Student: The target is the transcriptional repressor NrdR from Rhodopseudomonas palustris: MRCPNCNSLDTQVKDSRPTEDSSVIRRRRVCIACNFRFTTFERVQLRELIVIKRNGRRVPFDRDKLMRSVQISLRKRPVDPERVEQMVSAIVRELESGGEAEISSETIGESVMDHLRKLDDVAYVRFASVYRNFREAKDFEAVLGELSHEDEARAALVRK

The starting minibinder is: SLRRIEQHARIVRRIVPGMDEQDSRGWIGRMERILARATDPDFRAFLQNVIRRLRRRAAALAQ

Predicted starting complex, target first:
């Protein structure tokens, strides 16, 4: 593993532990050249995914780009970073297990909105406003309706 | 319906305080365009209230 601080290839694993759900291996590493300490995560990749953008361009699926997009929607929100990591991992698993090697950006956007609606309503509205490009009353009402439905679903679970 | 509008108003009251200046300005423009084409009086009143709340939020963030 190349050191992210000095680019030396002389790095060592000092500790390896599975994450709490055992789906990821967390490795603590040290660079021998500059003593920089860093952590890497090892995940199963079931397949290479291709994203079909709205303009028809095909690009490789990029987990870090998805994470950055989600984090922009969650800016200044009181959401535990571990929950965000778990959400992005769940989205990736859903896309990989869907059976198709090429996926539309619309499919990814809908999956993100479904998860954000359950996680943080402001982040959901932020993401939806960009993704759906609100142009009509029905677009806005749909977003509010989905949040009202989520509130009702949560209330039903609490009563059980 | 009025019940649906009341539910929407409750959601708006919850989400607007969490918006930043960029959110608020972008949303005001969208809501004004929708209002210009809306004909239902209850929905128009709801949109006007949403716009008012967004303008207050944007003003508070500018200080």
């Amino acid at each position: 593993m190349r050191c992210p601080n000095c680019n030396s290839l002389d790095t060592q694993v000092k500790d390896s532990r599975p994450t709490e759900d055992s789906s990821v291996i967390r490795r603590r590493r040290v660079c021998i050249a500059c003593n920089f300490r860093f952590t890497t995560f090892e995940r199963v990749q079931l397949r290479e995914l291709i994203v079909i953008k709205r303009n028809g361009r095909r690009v490789p699926f990029d987990r870090d780009k998805l994470m950055r997009s989600v984090q922009i929607s969650l800016r200044k929100r009181p959401v535990d970073p571990e929950r965000v990591e778990q959400m992005v991992s769940a989205i990736v698993r859903e896309l990989e297990s869907g059976g198709e090697a090429e996926i539309s950006s619309e499919t990814i956007g809908e999956s993100v909105m479904d998860h954000l609606r359950k996680l943080d309503d402001v982040a959901y509205v932020r993401f939806a406003s960009v993704y759906r490009n609100f142009r009509e009353a029905k677009d806005f009402e749909a977003v509010l309706g989905e949040l009202s439905h989520e509130d009702e679903a949560r209330a039903a679970l609490v009563r059980k | 319906s009025l019940r649906r509008i009341e539910q929407h108003a409750r959601i708006v009251r919850r989400i607007v305080p969490g918006m930043d200046e960029q959110d608020s300005r972008g949303w005001i423009g969208r809501m004004e365009r929708i209002l210009a084409r809306a004909t239902d009086p209850d929905f128009r009143a709801f949109l006007q209230n949403v716009i008012r709340r967004l303008r207050r939020r944007a003003a508070a963030l500018a200080q």

Every binding outcome here is a prediction drawn from computed structures of the two proteins together, with nothing measured. What does R14K+I34V+R37A do to the binder?

Tutor: Computed binding goes down, so the parent sequence stays. K14 keeps arginine's salt bridges to target D121 and D151 but sits near the positive target R154. V34 still meets target E136 and A137, while A37 loses a faint touch on target R135. Repulsion and smaller side chains may both contribute.

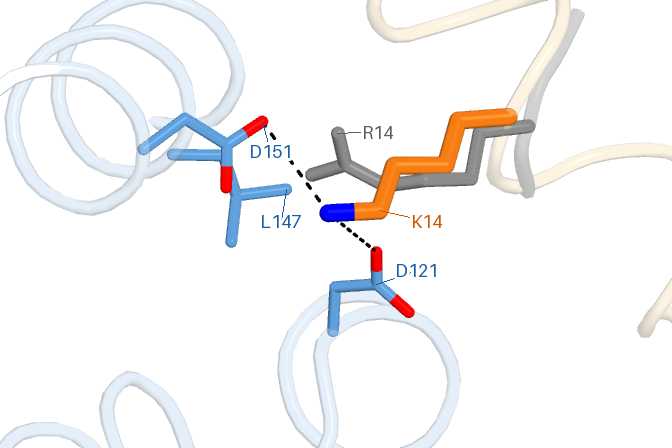
Binder R14K near target D121, L147 and D151, with the old side chain gray, the new one orange and target residues blue. Only one of the repeated predictions is pictured each time, with dashes for its possible hydrogen bonds; the text goes by what most predictions agree on, which may be fewer bonds.

Student: What about I11D+M19L+W27F?

Tutor: That mutant is computed to be strongly unfavorable. In the parent sequence, I11 rests on target L144 and L147, M19 grazes target V125, and W27 covers target V125, S129, F134 and F140. The mutant cannot be placed reliably, so its contacts are unknown. A charged aspartate facing leucines is a plausible cause.

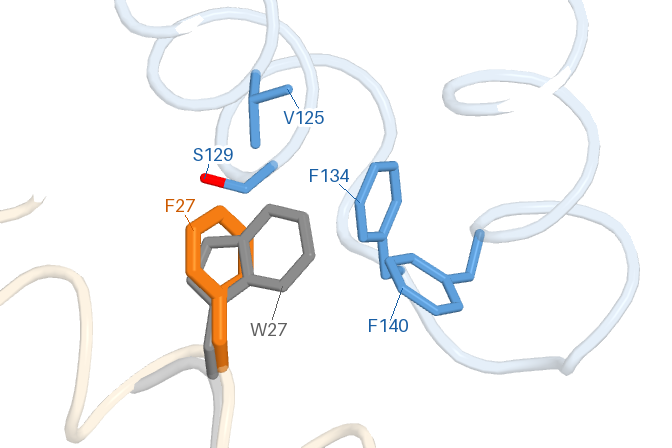
Binder W27F, overlaid on the parent pose, with target V125, S129, F134 and F140.

Student: How does R10F+I11M+G18S fare?

Tutor: Computed binding falls sharply, and no dependable complex emerges. Phenylalanine cannot reproduce the salt bridge from R10 to target D151, methionine reshapes the side chain facing target L144 and L147, and serine adds bulk where G18 skims target R77, V122 and R126. Their effects cannot be separated.

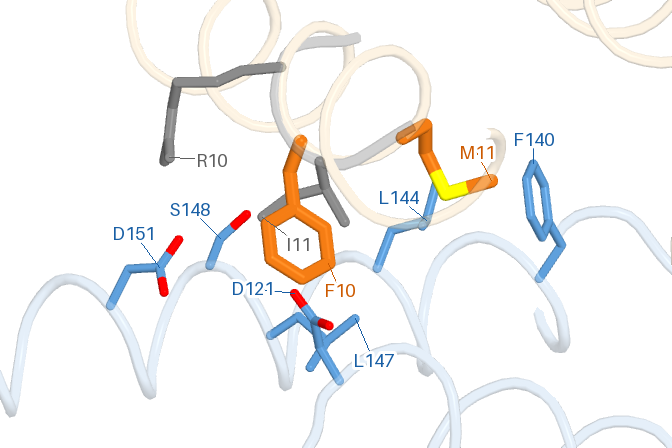
Binder R10F+I11M, overlaid on the parent pose, with target L144, L147 and D151.

Student: And G18K+A58L?

Tutor: Computed binding goes up greatly, and this becomes the parent sequence. Where glycine hardly reaches the target, K18, at the end of helix 1, lies against target R77 and V122 and forms a salt bridge with target D121. That apparently outweighs the like charge of R77 and the contacts lost by binder V12 and I15. L58 has no lasting target contact, making K18 the likelier contributor, though neither mutation is tested alone.

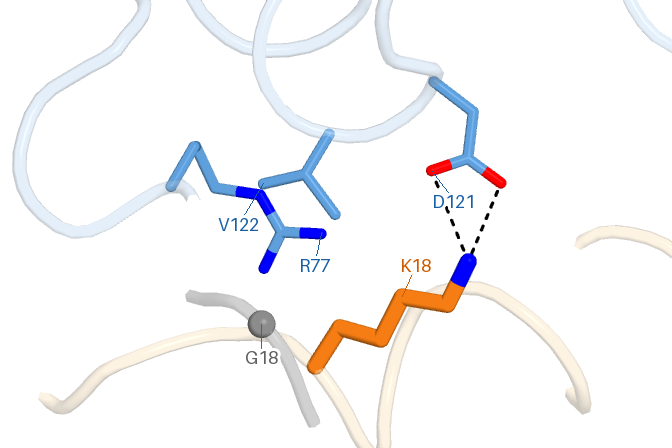
Binder G18K with target R77, D121 and V122.

Student: What happens with W27F+M31F+F43G?

Tutor: It is computed to be favorable, and all three mutations join the parent sequence. In helix 2, F27 sits against target V125 and S129, giving up tryptophan's hydrogen bond to S129 and its contact with target F140. F31 meets F140 as methionine does, perhaps with a better fit between rings. In helix 3, F43 leans on target A137 and E141, whereas G43 only brushes A137. Binder V12 and I15 regain their contacts, so the benefit may lie in how the whole bundle settles.

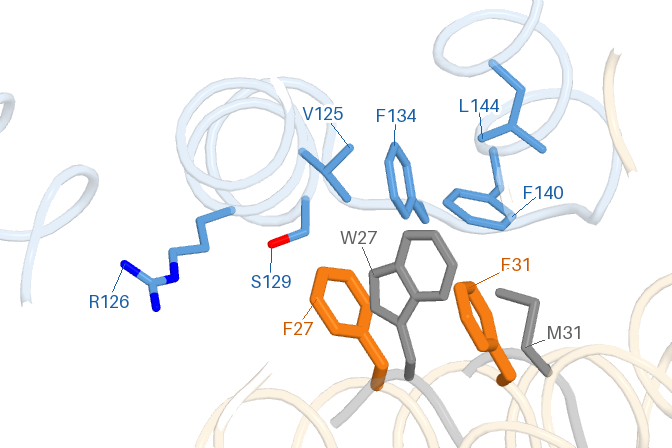
Binder W27F+M31F with target V125, S129, F134 and F140.

Student: What does V12P+I34T do?

Tutor: It sends computed binding far down, leaving no trustworthy bound structure. In the parent sequence, V12 touches target L144, and I34 lies along the target loop at F134, R135 and E136. Proline probably disrupts helix 1, while threonine offers that loop less nonpolar surface.

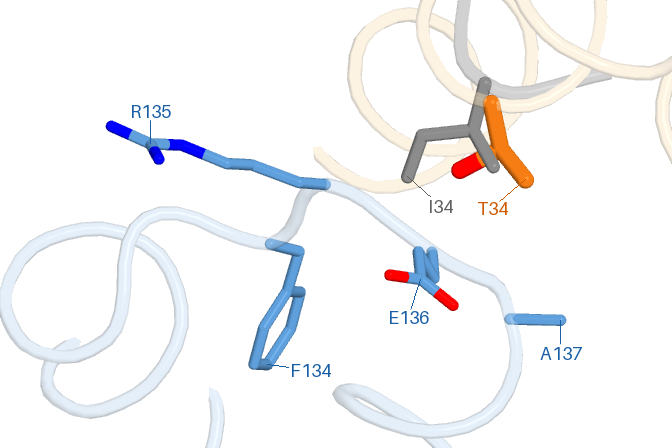
Binder I34T, overlaid on the parent pose, with target F134, R135, E136 and A137.

Student: And E6W+I34M?

Tutor: Computed binding is essentially unchanged, so the parent sequence is kept. Position 6 makes no stable target contact with either side chain. M34 covers target F134, R135 and E136 just as isoleucine does, suggesting that this loop accepts another sizeable nonpolar group.

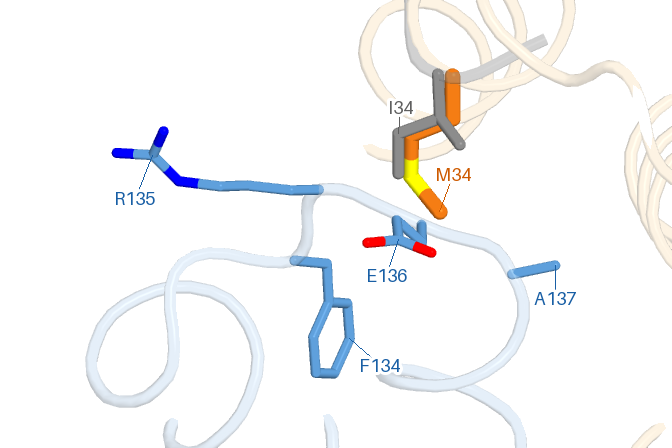
Binder I34M with target F134, R135, E136 and A137.

Student: How about I11D+R13W?

Tutor: The pair is computed to be highly unfavorable. D11 stays against target L144 but loses target L147. Nearby, binder H8 and V12 come away from L144, and binder R14 loses its salt bridge to target D121. Position 13 engages the target in neither form, so the likelier problem is a carboxylate on a hydrophobic patch.

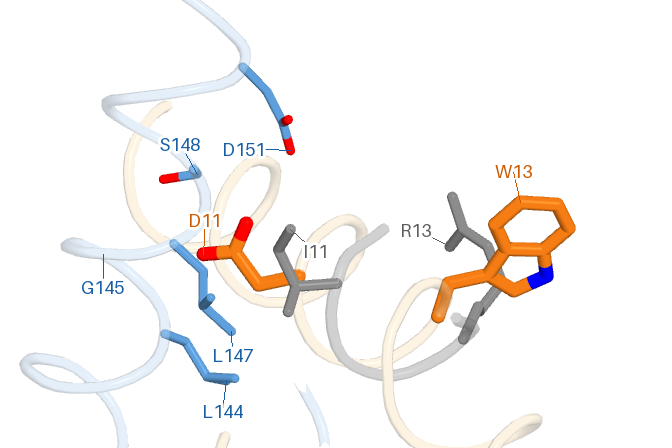
Binder I11D+R13W with target L144, L147, S148 and D151.

Student: What comes of I15Y+D23W+L47W?

Tutor: A large drop in computed binding, with no reliable placement of the binder. In the parent sequence, I15 fits against target D121 and V125, D23 pairs with target R75 and R126, and L47 touches target A137. The bulky rings may crowd these sites, and tryptophan cannot supply aspartate's charge.

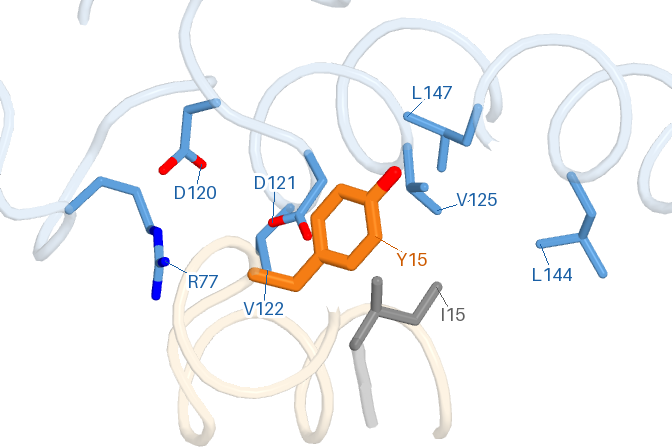
Binder I15Y, overlaid on the parent pose, with target D121, V122 and V125 among its neighbors.

Student: What about I15Q+K18D+D20T?

Tutor: Computed binding goes down steeply, and the bound arrangement is uncertain. Glutamine puts a polar group where I15 meets target V125. Aspartate reverses the charge that pairs K18 with target D121. Threonine removes the charge that links D20, in the binder's loop, to target R75, K76 and R126. Any of these could hurt.

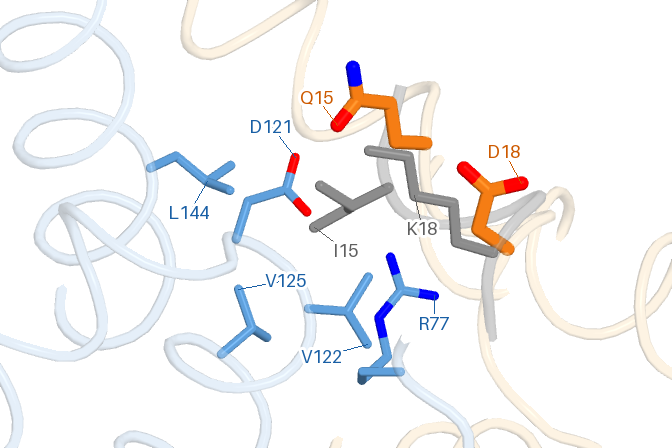
Binder I15Q+K18D, overlaid on the parent pose, with target R77, D121, V122 and V125.

Student: How does D23E+F31Y compare?

Tutor: It is computed to be very unfavorable, although both mutations are conservative. E23 keeps the salt bridge to target R126 but loses the one to target R75. Binder Q22 also loses its hydrogen bond to R75, and binder D20 its bridge to R126. Y31 retains target F140 and adds target F134. The longer acid may upset the charged network, though a cost from tyrosine's hydroxyl is also possible.

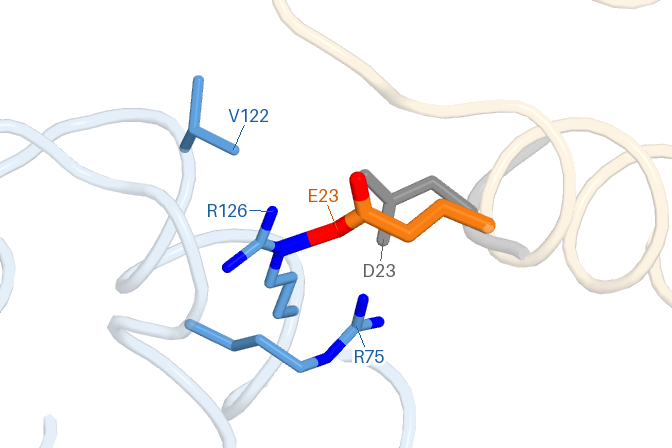
Binder D23E with target R75, V122 and R126.

Student: And I11D+I15P?

Tutor: Computed binding plunges, and no credible complex is predicted. These isoleucines give helix 1 its nonpolar contact with target L144, L147 and V125. Aspartate brings charge to that surface, and proline, lacking a backbone amide hydrogen, probably distorts the helix.

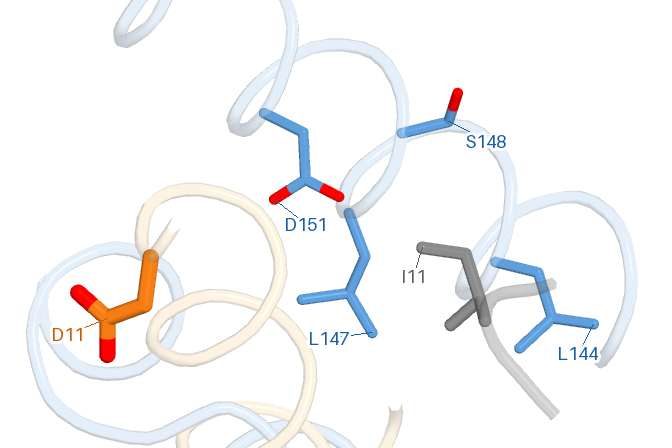
Binder I11D, overlaid on the parent pose, with target L144, L147, S148 and D151.

Student: What is the result of R10V+R30K?

Tutor: It is computed to be about neutral, and the parent sequence stands. V10 gives up the salt bridge to target D151. K30 still lies against target F134 but lacks arginine's hydrogen bonds to target N133 and the F134 backbone. Those polar links appear dispensable here, perhaps because water competes for them.

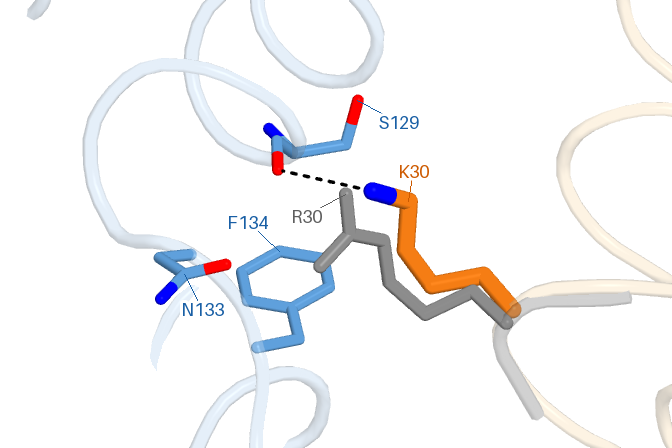
Binder R30K with target S129, N133 and F134.

Student: What about H8F+D23Q?

Tutor: Computed binding goes down a long way. F8 keeps histidine's contacts with target E141 and L144 and adds target G145. Neutral Q23 touches target R126 but forms no salt bridge to it or to target R75, and binder D20 loses its bridges to target R75 and K76. As with the mutant carrying D23E, a weakened charge network is a reasonable explanation.

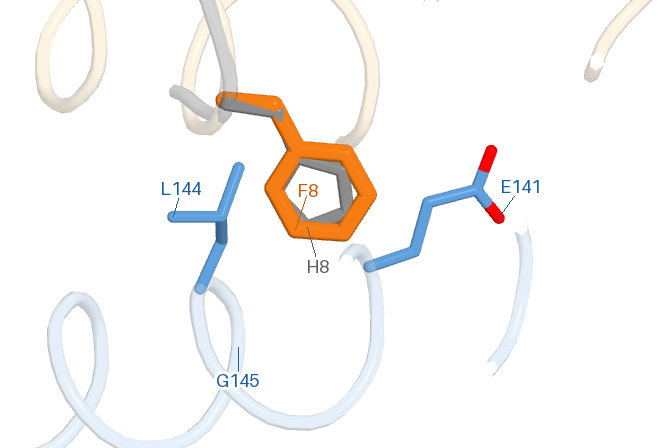
Binder H8F with target E141, L144 and G145.

Student: How does I11D+R30L+G43F turn out?

Tutor: This mutant is computed to be strongly unfavorable. The binder shifts, with D11 leaving target L144 and L147 and only skirting target Y124 and V125. L30 keeps contact with target F134 without arginine's hydrogen bonds, and F43 finds no steady partner. Every mutant carrying I11D fares much worse, which suggests that the target's leucines tolerate this charge poorly.

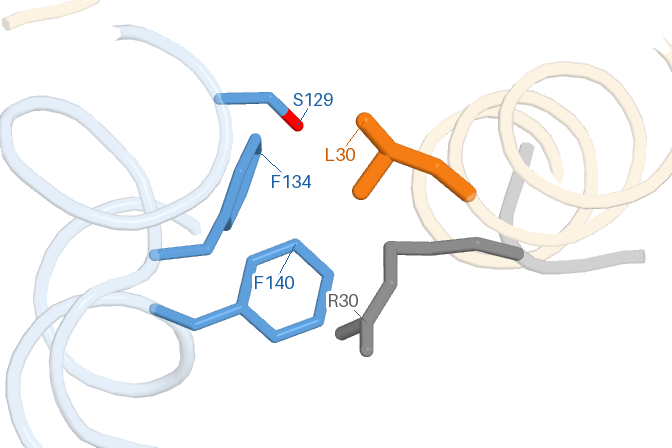
Binder R30L, with the parent overlaid on the new pose, beside target S129, F134 and F140.

Student: And I15Y+R30G?

Tutor: Computed binding is much lower. Y15 holds on to target D121 but loses target V125, while G30 gives up target N133 and F134. The binder moves, and helix 1 sheds contacts with target L144 and L147. Tyrosine may be too large for its site, and glycine may loosen helix 2.

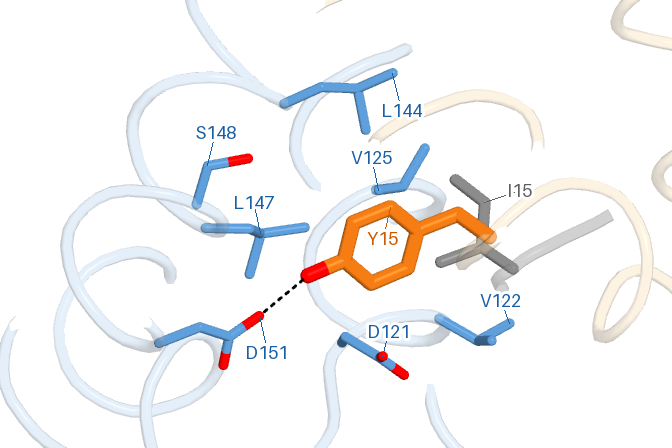
Binder I15Y with target D121, V122, V125, L144 and L147.

Student: What does R30A+I34K give?

Tutor: A heavy loss of computed binding. A30 loses arginine's hydrogen bonds and scarcely reaches target F134. K34 touches target A137 instead of lying along target F134, R135 and E136. Both positions thus withdraw from the loop. The neutral mutants carrying K30 or M34 preserve that packing, so it plausibly matters.

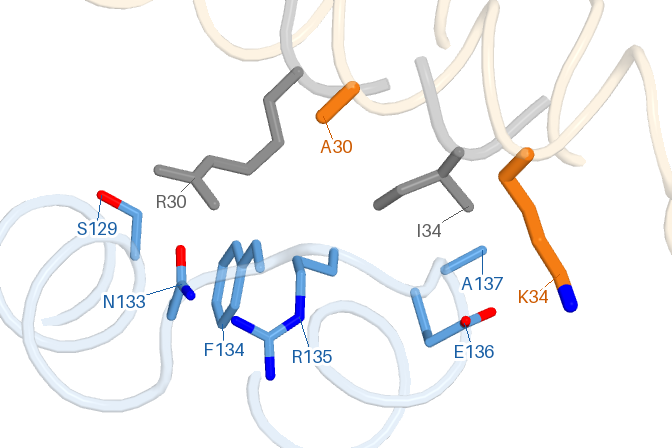
Binder R30A+I34K with target N133, F134, R135, E136 and A137.

Student: How about Q7N+H8I+F31W?

Tutor: Computed binding holds roughly level, so these mutations are not carried forward. N7 keeps the hydrogen bond to target E152 and adds one to target S148. I8 meets target E141 and L144 as histidine does, and W31 reaches target F134 as well as F140. Binder R30 trades its hydrogen bonds to the loop for one to the backbone of target S129. These sites seem to allow some variety, although gains and losses could be cancelling.

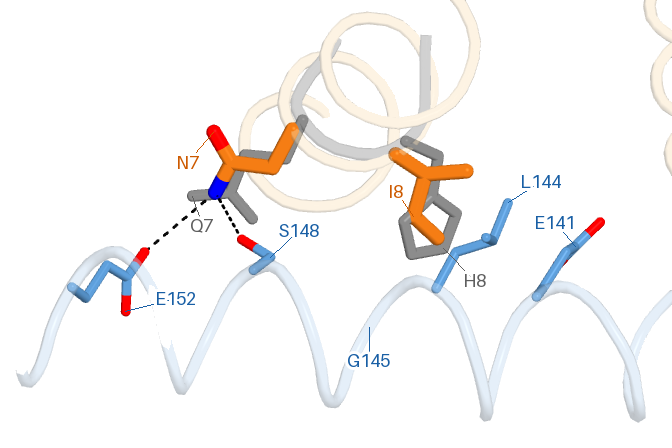
Binder Q7N+H8I with target E141, L144, S148 and E152.

Student: And D23G+V50L?

Tutor: That is computed to be unfavorable. G23 loses the salt bridges to target R75 and R126, and binder D20 still touches target K76 but no longer forms a salt bridge with it. L50 rests on target F140 as valine does, so the missing aspartate is the more apparent cost. The contacts do not explain why this loss is smaller than with E23 or Q23, whose accompanying mutations differ.

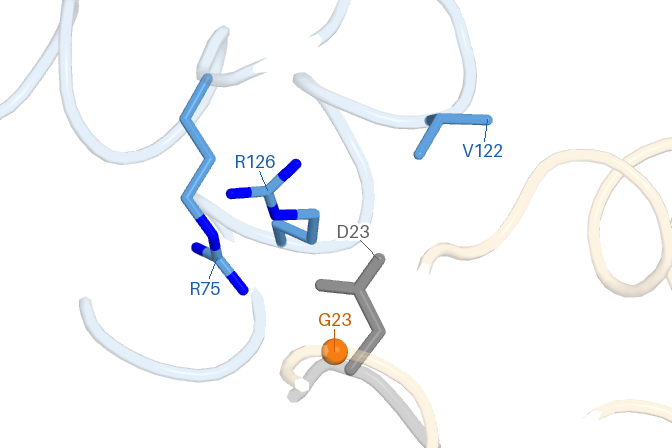
Binder D23G with target R75, V122 and R126.

Student: Which design comes out best overall?

Tutor: The one carrying G18K+W27F+M31F+F43G+A58L. Its computed binding is far above that of the start, and its interface is predicted with confidence. Its sequence is: SLRRIEQHARIVRRIVPKMDEQDSRGFIGRFERILARATDPDGRAFLQNVIRRLRRRLAALAQ

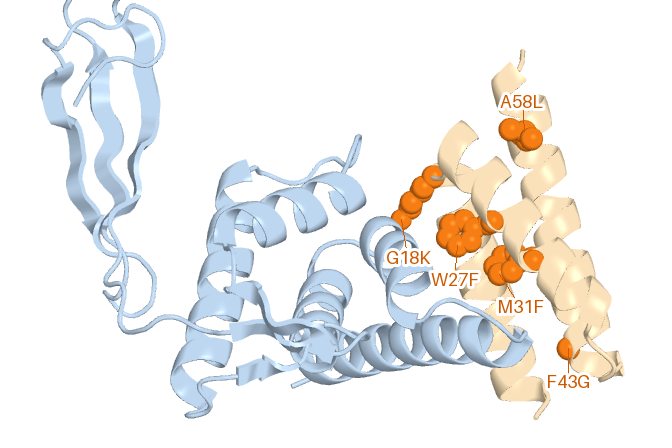
The whole final complex, with the target pale blue, the binder pale orange and side chains that differ from the start as orange spheres.

Student: So what does this target want from a binder?

Tutor: The predictions favor a nonpolar center bordered by matched charges, though individual roles are inferred because the mutations come in groups. On helix 1, they favor aliphatic side chains like I11, V12 and I15 against target L144, L147 and V125. Binder F27 covers target V125 and S129, while an aromatic ring at position 31 joins binder F46 and V50 around target F140. Along the target loop at F134, they favor a long side chain at binder position 30, arginine or lysine, and a sizeable nonpolar one at 34, isoleucine or methionine.

At the edges, they favor positive binder residues R14 and K18 beside target D121, with R14 also reaching target D151. Short acids at binder positions 20 and 23 suit the basic patch of target R75, K76 and R126. Binder positions 6, 7, 8 and 10 accept some substitutions.

Predicted binding suffers in mutants that put charge at position 11, proline in helix 1, or a bulky or polar residue at 15. It also suffers in those that replace D23, even with glutamate, or pull positions 30 and 34 away from the target's loop.